# A nanobody against the helical face of a BamD-like protein

The chemical problem at this site is how to cover a greasy patch that has charges all around it. The target, an outer membrane lipoprotein BamD-like domain-containing protein from a Gammaproteobacteria bacterium, presents helices whose leucines and valines lie among aspartates, lysines and histidines. A binder has to bury the nonpolar surface without stripping water from charged groups and leaving them unpartnered.

Target sequence: MVKETIKRVRNEDRKAKKLYTSARSLLVTDQYNQSIDLFLNYLDVYPENHYVPDATYWLGRAYAAKGDRHNAKKVFVGFQHDYVLHHKFSNSLYELAIIEHELKEDKRATLLLKSMIKKFPNHNSIIQAKALLKTIQADQVTKDVTKPESKTKLETTVTK

Starting nanobody: QVQLVESGGGLVQAGGSLRLSCAASESTSDIVNIGWFRQAPGPEREFVATINELFRKTYYRNSVKGRFTISRDNAKNTVYLQMNNMKPEDTAVYYCAASVSFRSYDAGSYSYWGQGTQVTVSS

Numbering is sequential along each chain, not by an antibody scheme. All structures and binding effects here are computed, and only experiment could confirm them. Each candidate makes one swap in the parent sequence, meaning the best design so far.

At the outset, the nanobody's CDR1 rests against target Lys74 and Val77, while CDR2 covers Leu40, Leu43, Asp44 and Val75. CDR3 reaches from target Leu43 and Thr56 across to His81 and Asp82.

## CDR3 beside Asp44 and the nonpolar patch

With Ser104Arg, predicted affinity is higher than that of the starting design. The CDR3 serine has no steady partner, whereas arginine lies against target Asp44, forms a salt bridge with it, and hydrogen-bonds to the backbone of Leu43 and Asp44. A long, positive hydrogen-bond donor seems well matched to this cluster of oxygens. Binder Tyr59 also gains packing on Asp44, although Phe102 loses it on target Thr56. Arg104 is carried forward.

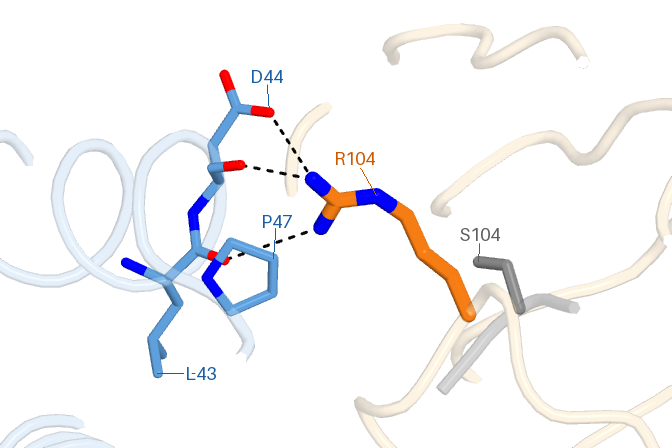
Ser104Arg beside target Leu43, Asp44 and Pro47, with the old side chain gray, the new one orange and target residues blue. The close-ups each come from a single predicted structure, whose polar contacts are dashed; a bond that most other predictions lack is treated as absent in the text.

The Phe102Leu candidate, set against the parent sequence, is modelled as a stronger binder. The CDR3 phenylalanine packs on target Leu43 and Val75; leucine only grazes these, along with Thr56, Leu59, Gly78 and Asp82. Meanwhile binder Asp30 settles against target Val77 and gains a salt bridge to Arg108. Perhaps the smaller nonpolar side chain lets the whole nanobody seat more comfortably. Leu102 joins the parent sequence.

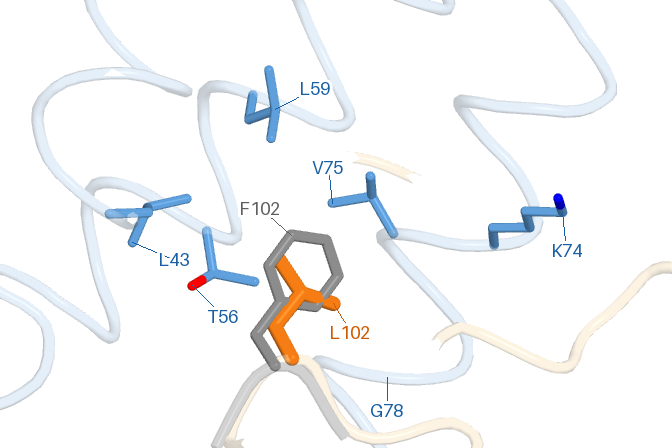
Phe102Leu among target Leu43, Thr56, Leu59, Lys74, Val75 and Gly78.

Given Leu102Glu, computed binding drops. Glutamate still brushes target Leu43, Thr56 and Asp82, but trades Leu59, Val75 and Gly78 for Val52 and Tyr83. Binder Leu54 also comes away from target Tyr63 and Asn71. The likely cost is a carboxylate in largely nonpolar surroundings, near another acid and with no salt bridge to compensate. Leucine stays.

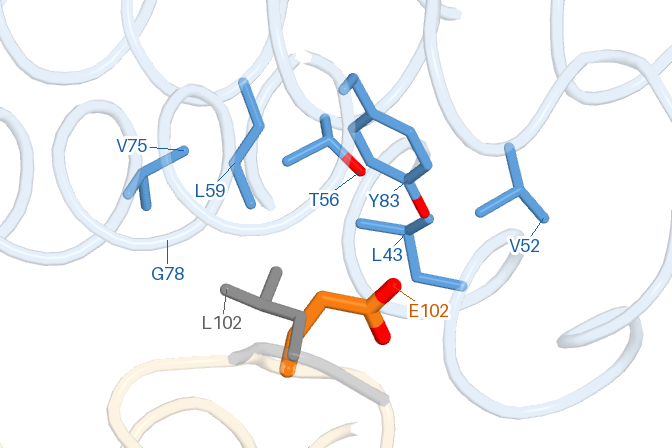
Leu102Glu among target Leu43, Val52, Thr56, Leu59, Val75, Gly78 and Tyr83.

## CDR2 over Leu40 and Leu43

Phe55Lys is a large predicted loss for binding. The CDR2 ring packs across target Leu40, Leu43 and Asp44, and lysine retains only Leu40. One might expect a positive charge to find Asp44, but no salt bridge forms, so the swap apparently gives up nonpolar cover for little return. New packing of binder Leu102 on target Thr56 does not rescue it, and the swap is dropped.

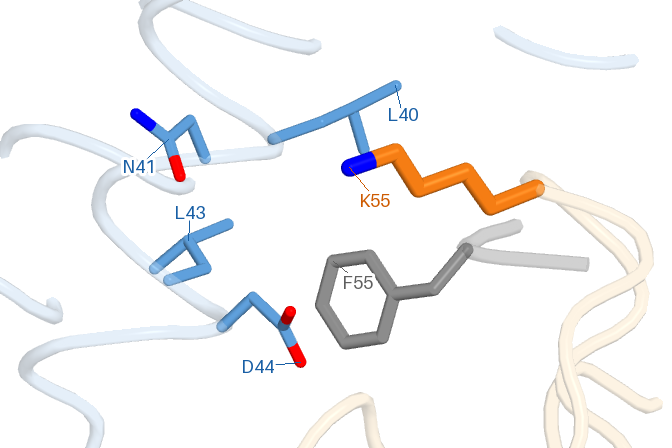
Phe55Lys beside target Leu40, Asn41, Leu43 and Asp44.

## The edge at Val77, His81 and Asp82

For Ser101Asp, affinity appears in the model to be far lower than that of the parent sequence. The CDR3 serine hydrogen-bonds to target Asp82. With aspartate, the complex cannot be placed reliably, so there are no new contacts to interpret. Replacing a hydroxyl with a negative charge next to another carboxylate plausibly turns attraction into repulsion. Serine is retained.

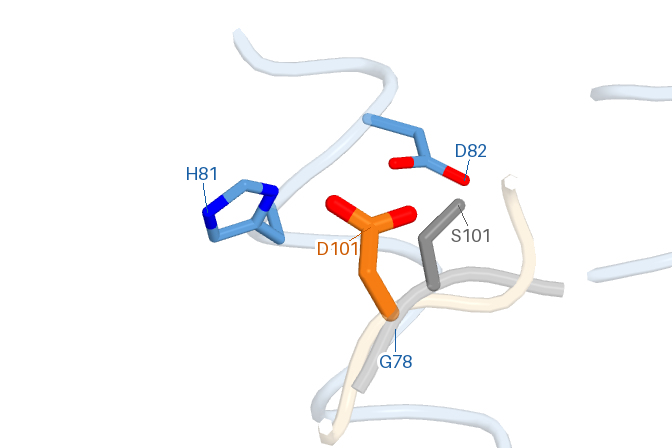
Ser101Asp near target Gly78, His81 and Asp82.

The Val100Trp candidate is predicted to be a weaker binder than the parent sequence. Tryptophan packs on target Val77 and His81 just as the CDR3 valine does, so its bulk brings no new partner. Binder Asp30, however, loses both its packing on Val77 and its salt bridge to target Arg108. The indole may be crowding the neighbouring CDR1, and valine stays.

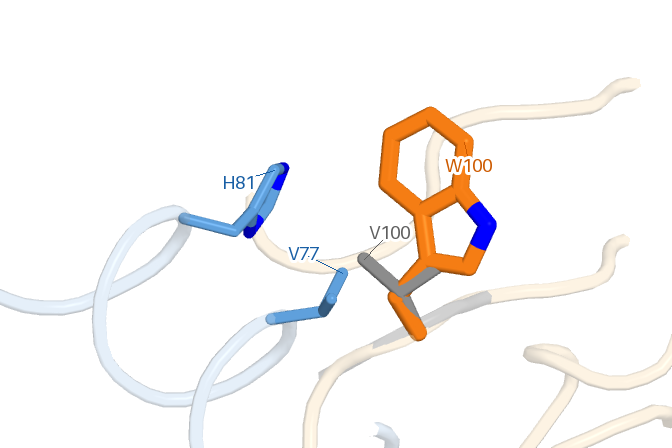
Val100Trp against target Val77 and His81.

## Around Lys74 and the central patch

With Ile31Thr, predicted binding stays about level. Either side chain at this CDR1 position makes only glancing contact with target Lys74, which probably explains why a change in polarity matters so little. Binder Ser111 loses its hydrogen bond to target His81 without evident cost. The parent sequence is unchanged.

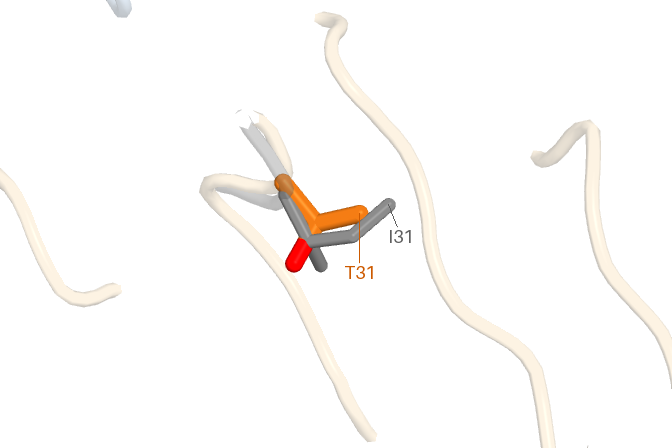
Ile31Thr, with no target residue close enough to be drawn.

Leu102Ile is essentially binding-neutral in the calculation. Leucine's scattered light contacts give way to definite packing on target Leu43, while binder Asp30 loses its salt bridge to Arg108 and binder Leu54 its contact with Asn71. The patch seems to accept either medium-sized aliphatic shape, and that outlying salt bridge is apparently dispensable here. Leucine remains.

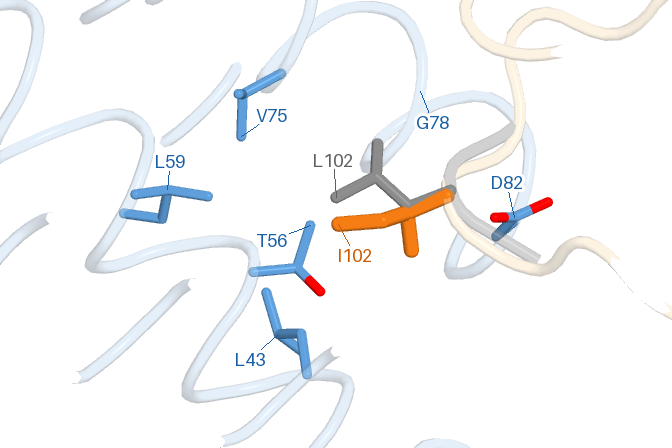
Leu102Ile among target Leu43, Thr56, Leu59, Val75, Gly78 and Asp82.

For Val100Tyr, computed affinity is lower than that of the parent sequence. Tyrosine keeps valine's packing on target Val77 but loses His81, and binder Leu102 picks up target Thr56. As with tryptophan, binder Asp30 comes off Val77. Two aromatics with the same side effect suggest that position 100 has room only for something compact, so valine is kept.

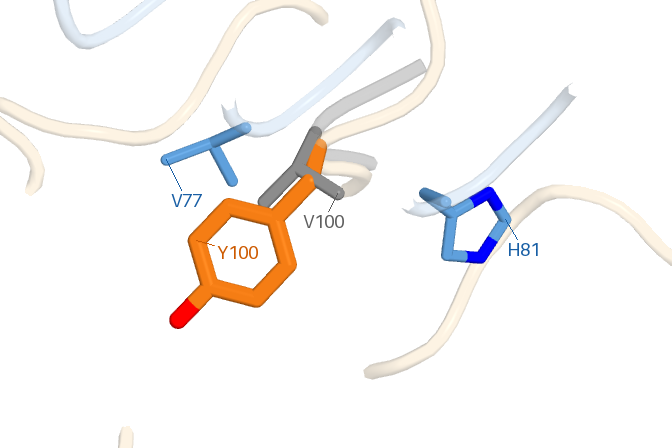
Val100Tyr beside target Val77 and His81.

The Glu53Ser candidate is modelled as roughly equivalent in binding to the parent sequence. The CDR2 glutamate hardly reaches target Lys74, whereas serine hydrogen-bonds to it. That bond may do little more than replace one with water, or offset the loss of a loose charge attraction. The swap is not carried forward.

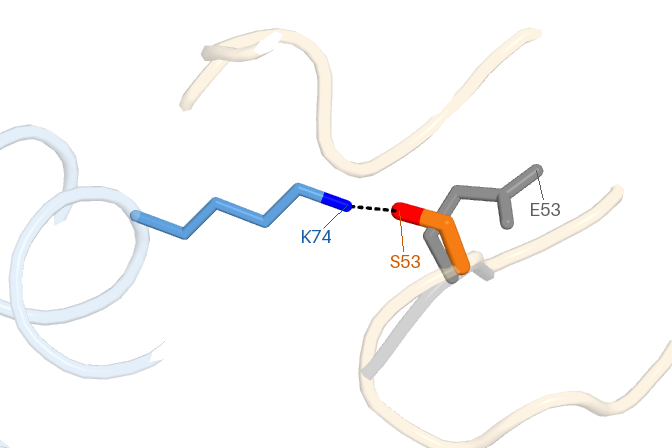
Glu53Ser next to target Lys74.

## The Leu43–Asp44 side and the His81 rim

Given Phe55Ile, predicted binding rises. Isoleucine gives up the ring's packing on target Leu40 but keeps Leu43 and Asp44. Binder Arg104 now packs on target Pro47 and hydrogen-bonds to the Leu43 backbone, while binder Tyr59 loses its packing on Asp44. Unlike lysine, isoleucine preserves nonpolar cover over Leu43, and its compactness may let the neighbouring arginine settle better. Ile55 enters the parent sequence.

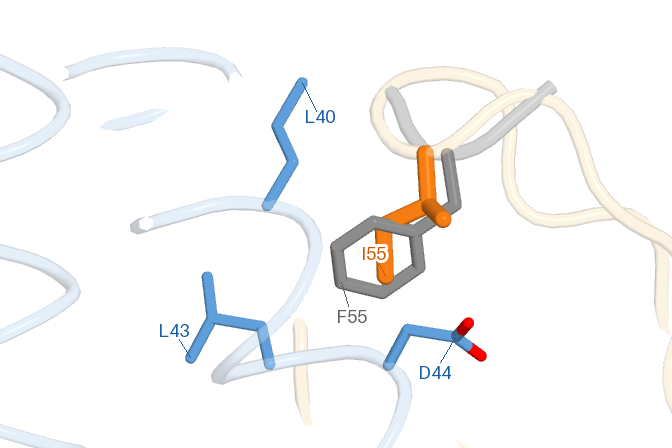
Phe55Ile against target Leu40, Leu43 and Asp44.

Ser109Ala comes out of the calculation as about neutral for binding. Serine and alanine at this CDR3 position both merely skim target His81, and nothing changes elsewhere. The hydroxyl seems to do no work at the interface, and the parent sequence keeps its serine.

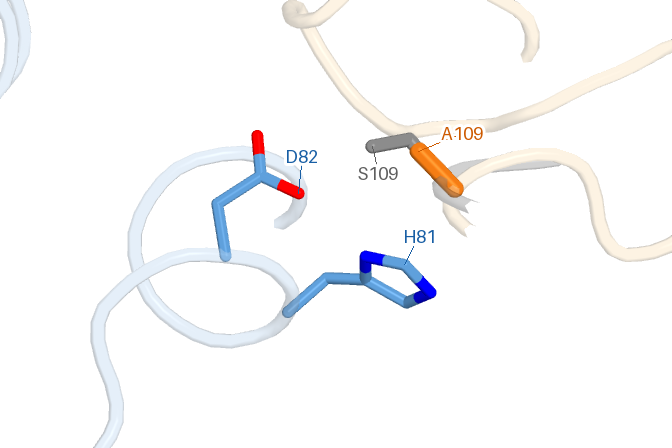
Ser109Ala near target His81 and Asp82.

With Lys57Arg, expected affinity is much the same as that of the parent sequence. Both side chains reach from CDR2 to pack on target Asp44 and form a salt bridge with it, and binder Tyr59 regains its packing there. Either base apparently supplies enough reach and charge. Lysine stays.

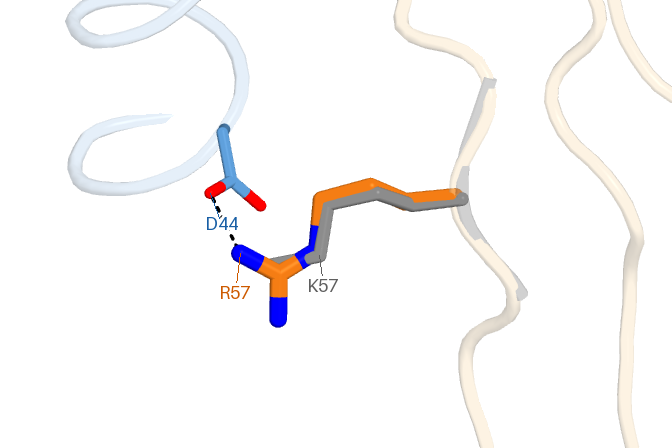
Lys57Arg beside target Asp44.

The Ser101Tyr candidate is predicted to bind far more weakly than the parent sequence. Tyrosine packs on target His81 and Asp82 but loses serine's hydrogen bond to Asp82. The backbone of binder Arg103 gains a bond to that aspartate, evidently a poor substitute. Together with the aspartate result, this suggests that position 101 needs a small, neutral donor. Serine is kept.

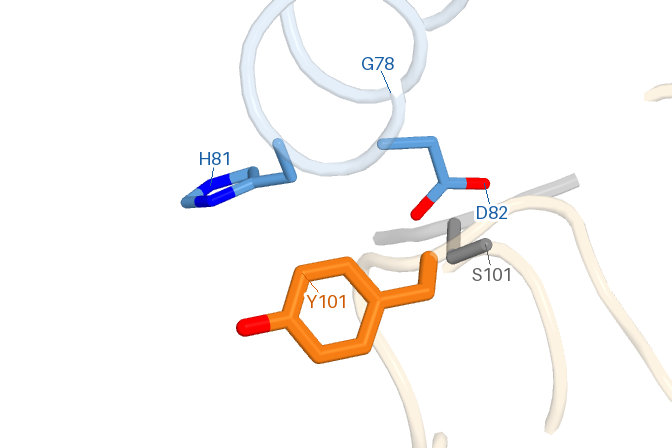
Ser101Tyr near target Gly78, His81 and Asp82.

Given Tyr59Asn, modelled binding drops sharply. The CDR2 tyrosine hydrogen-bonds to target Asp44, which the shorter asparagine scarcely reaches. The disturbance spreads: binder Leu54 loses target Tyr63 and Val75, and binder Arg104 loses Pro47. A new salt bridge from binder Arg103 to target Glu48 does not make up for this. Tyrosine probably helps hold the binder in register, and it stays.

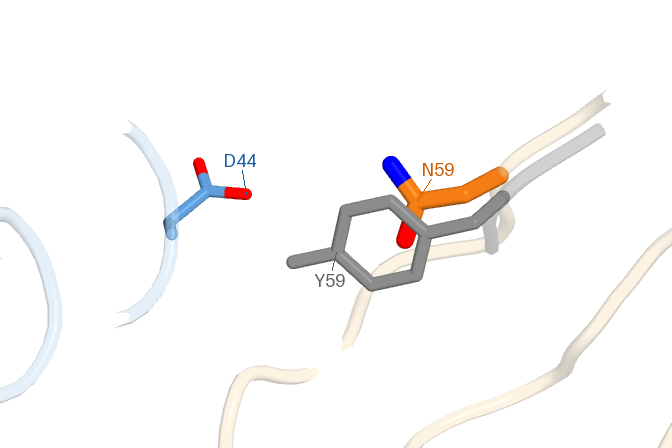
Tyr59Asn near target Asp44.

Ile55Tyr is a large computed loss for binding. Tyrosine keeps isoleucine's packing on target Leu43 and Asp44 and adds Leu40, just as phenylalanine did, so the contacts do not explain the result. Ring bulk combined with a hydroxyl that finds no partner is one possible cause. Isoleucine is retained.

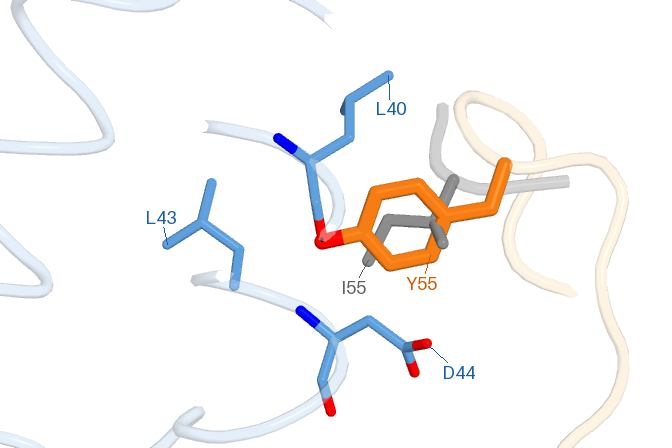
Ile55Tyr against target Leu40, Leu43 and Asp44.

For Ser111Arg, predicted affinity is about the same as that of the parent sequence. The CDR3 serine hydrogen-bonds to target His81, while arginine finds no lasting partner. As the Ile31Thr candidate also suggested, this peripheral bond seems to contribute little. The swap is not adopted.

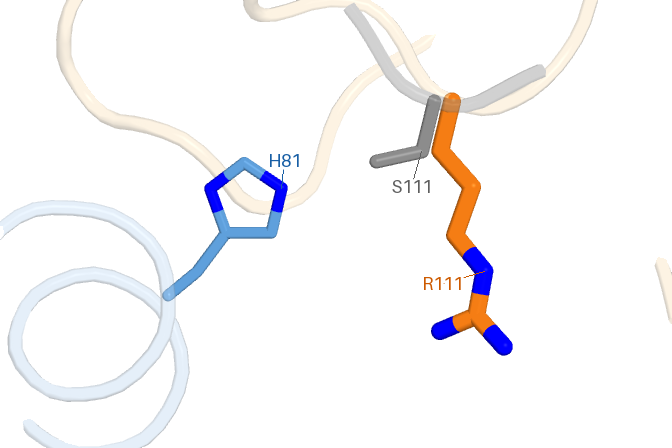
Ser111Arg near target His81.

## What this target wants from a binder

The best design is Phe55Ile + Phe102Leu + Ser104Arg. It is predicted to bind far better than the starting nanobody, and its interface is modelled with confidence.

Final sequence: QVQLVESGGGLVQAGGSLRLSCAASESTSDIVNIGWFRQAPGPEREFVATINELIRKTYYRNSVKGRFTISRDNAKNTVYLQMNNMKPEDTAVYYCAASVSLRRYDAGSYSYWGQGTQVTVSS

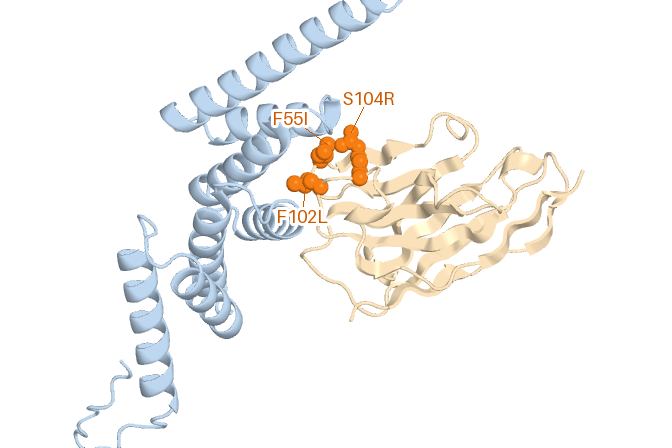
The whole final complex, with the target pale blue, the binder pale orange and the side chains that differ from the start as orange spheres.

Over the target's nonpolar patch, the predictions favor medium-sized aliphatic side chains: isoleucine at binder position 55, covering target Leu43, and leucine or isoleucine at 102. Binder Val100 suits the spot against target Val77 and His81. Binder Leu54, never varied here, packs on target Leu40, Tyr63 and Val75.

At the acidic borders, the predictions favor donors of the appropriate length. Target Asp44 takes a salt bridge from lysine or arginine at binder position 57 and a hydrogen bond from binder Tyr59, while binder Arg104 bonds to the Leu43–Asp44 backbone and rests on Pro47. Target Asp82 is best met by the small hydroxyl of binder Ser101, with Arg103 packed alongside. Binder positions 31, 53, 109 and 111 tolerate the swaps tried but gain nothing from them.

The predictions argue against aromatic rings at binder positions 55, 100, 101 and 102, against lysine at 55 or an acid at 101 or 102, and against shortening Tyr59 to asparagine. On this surface, a side chain that fits without disturbing its neighbours is generally favored over one that simply touches more of the target.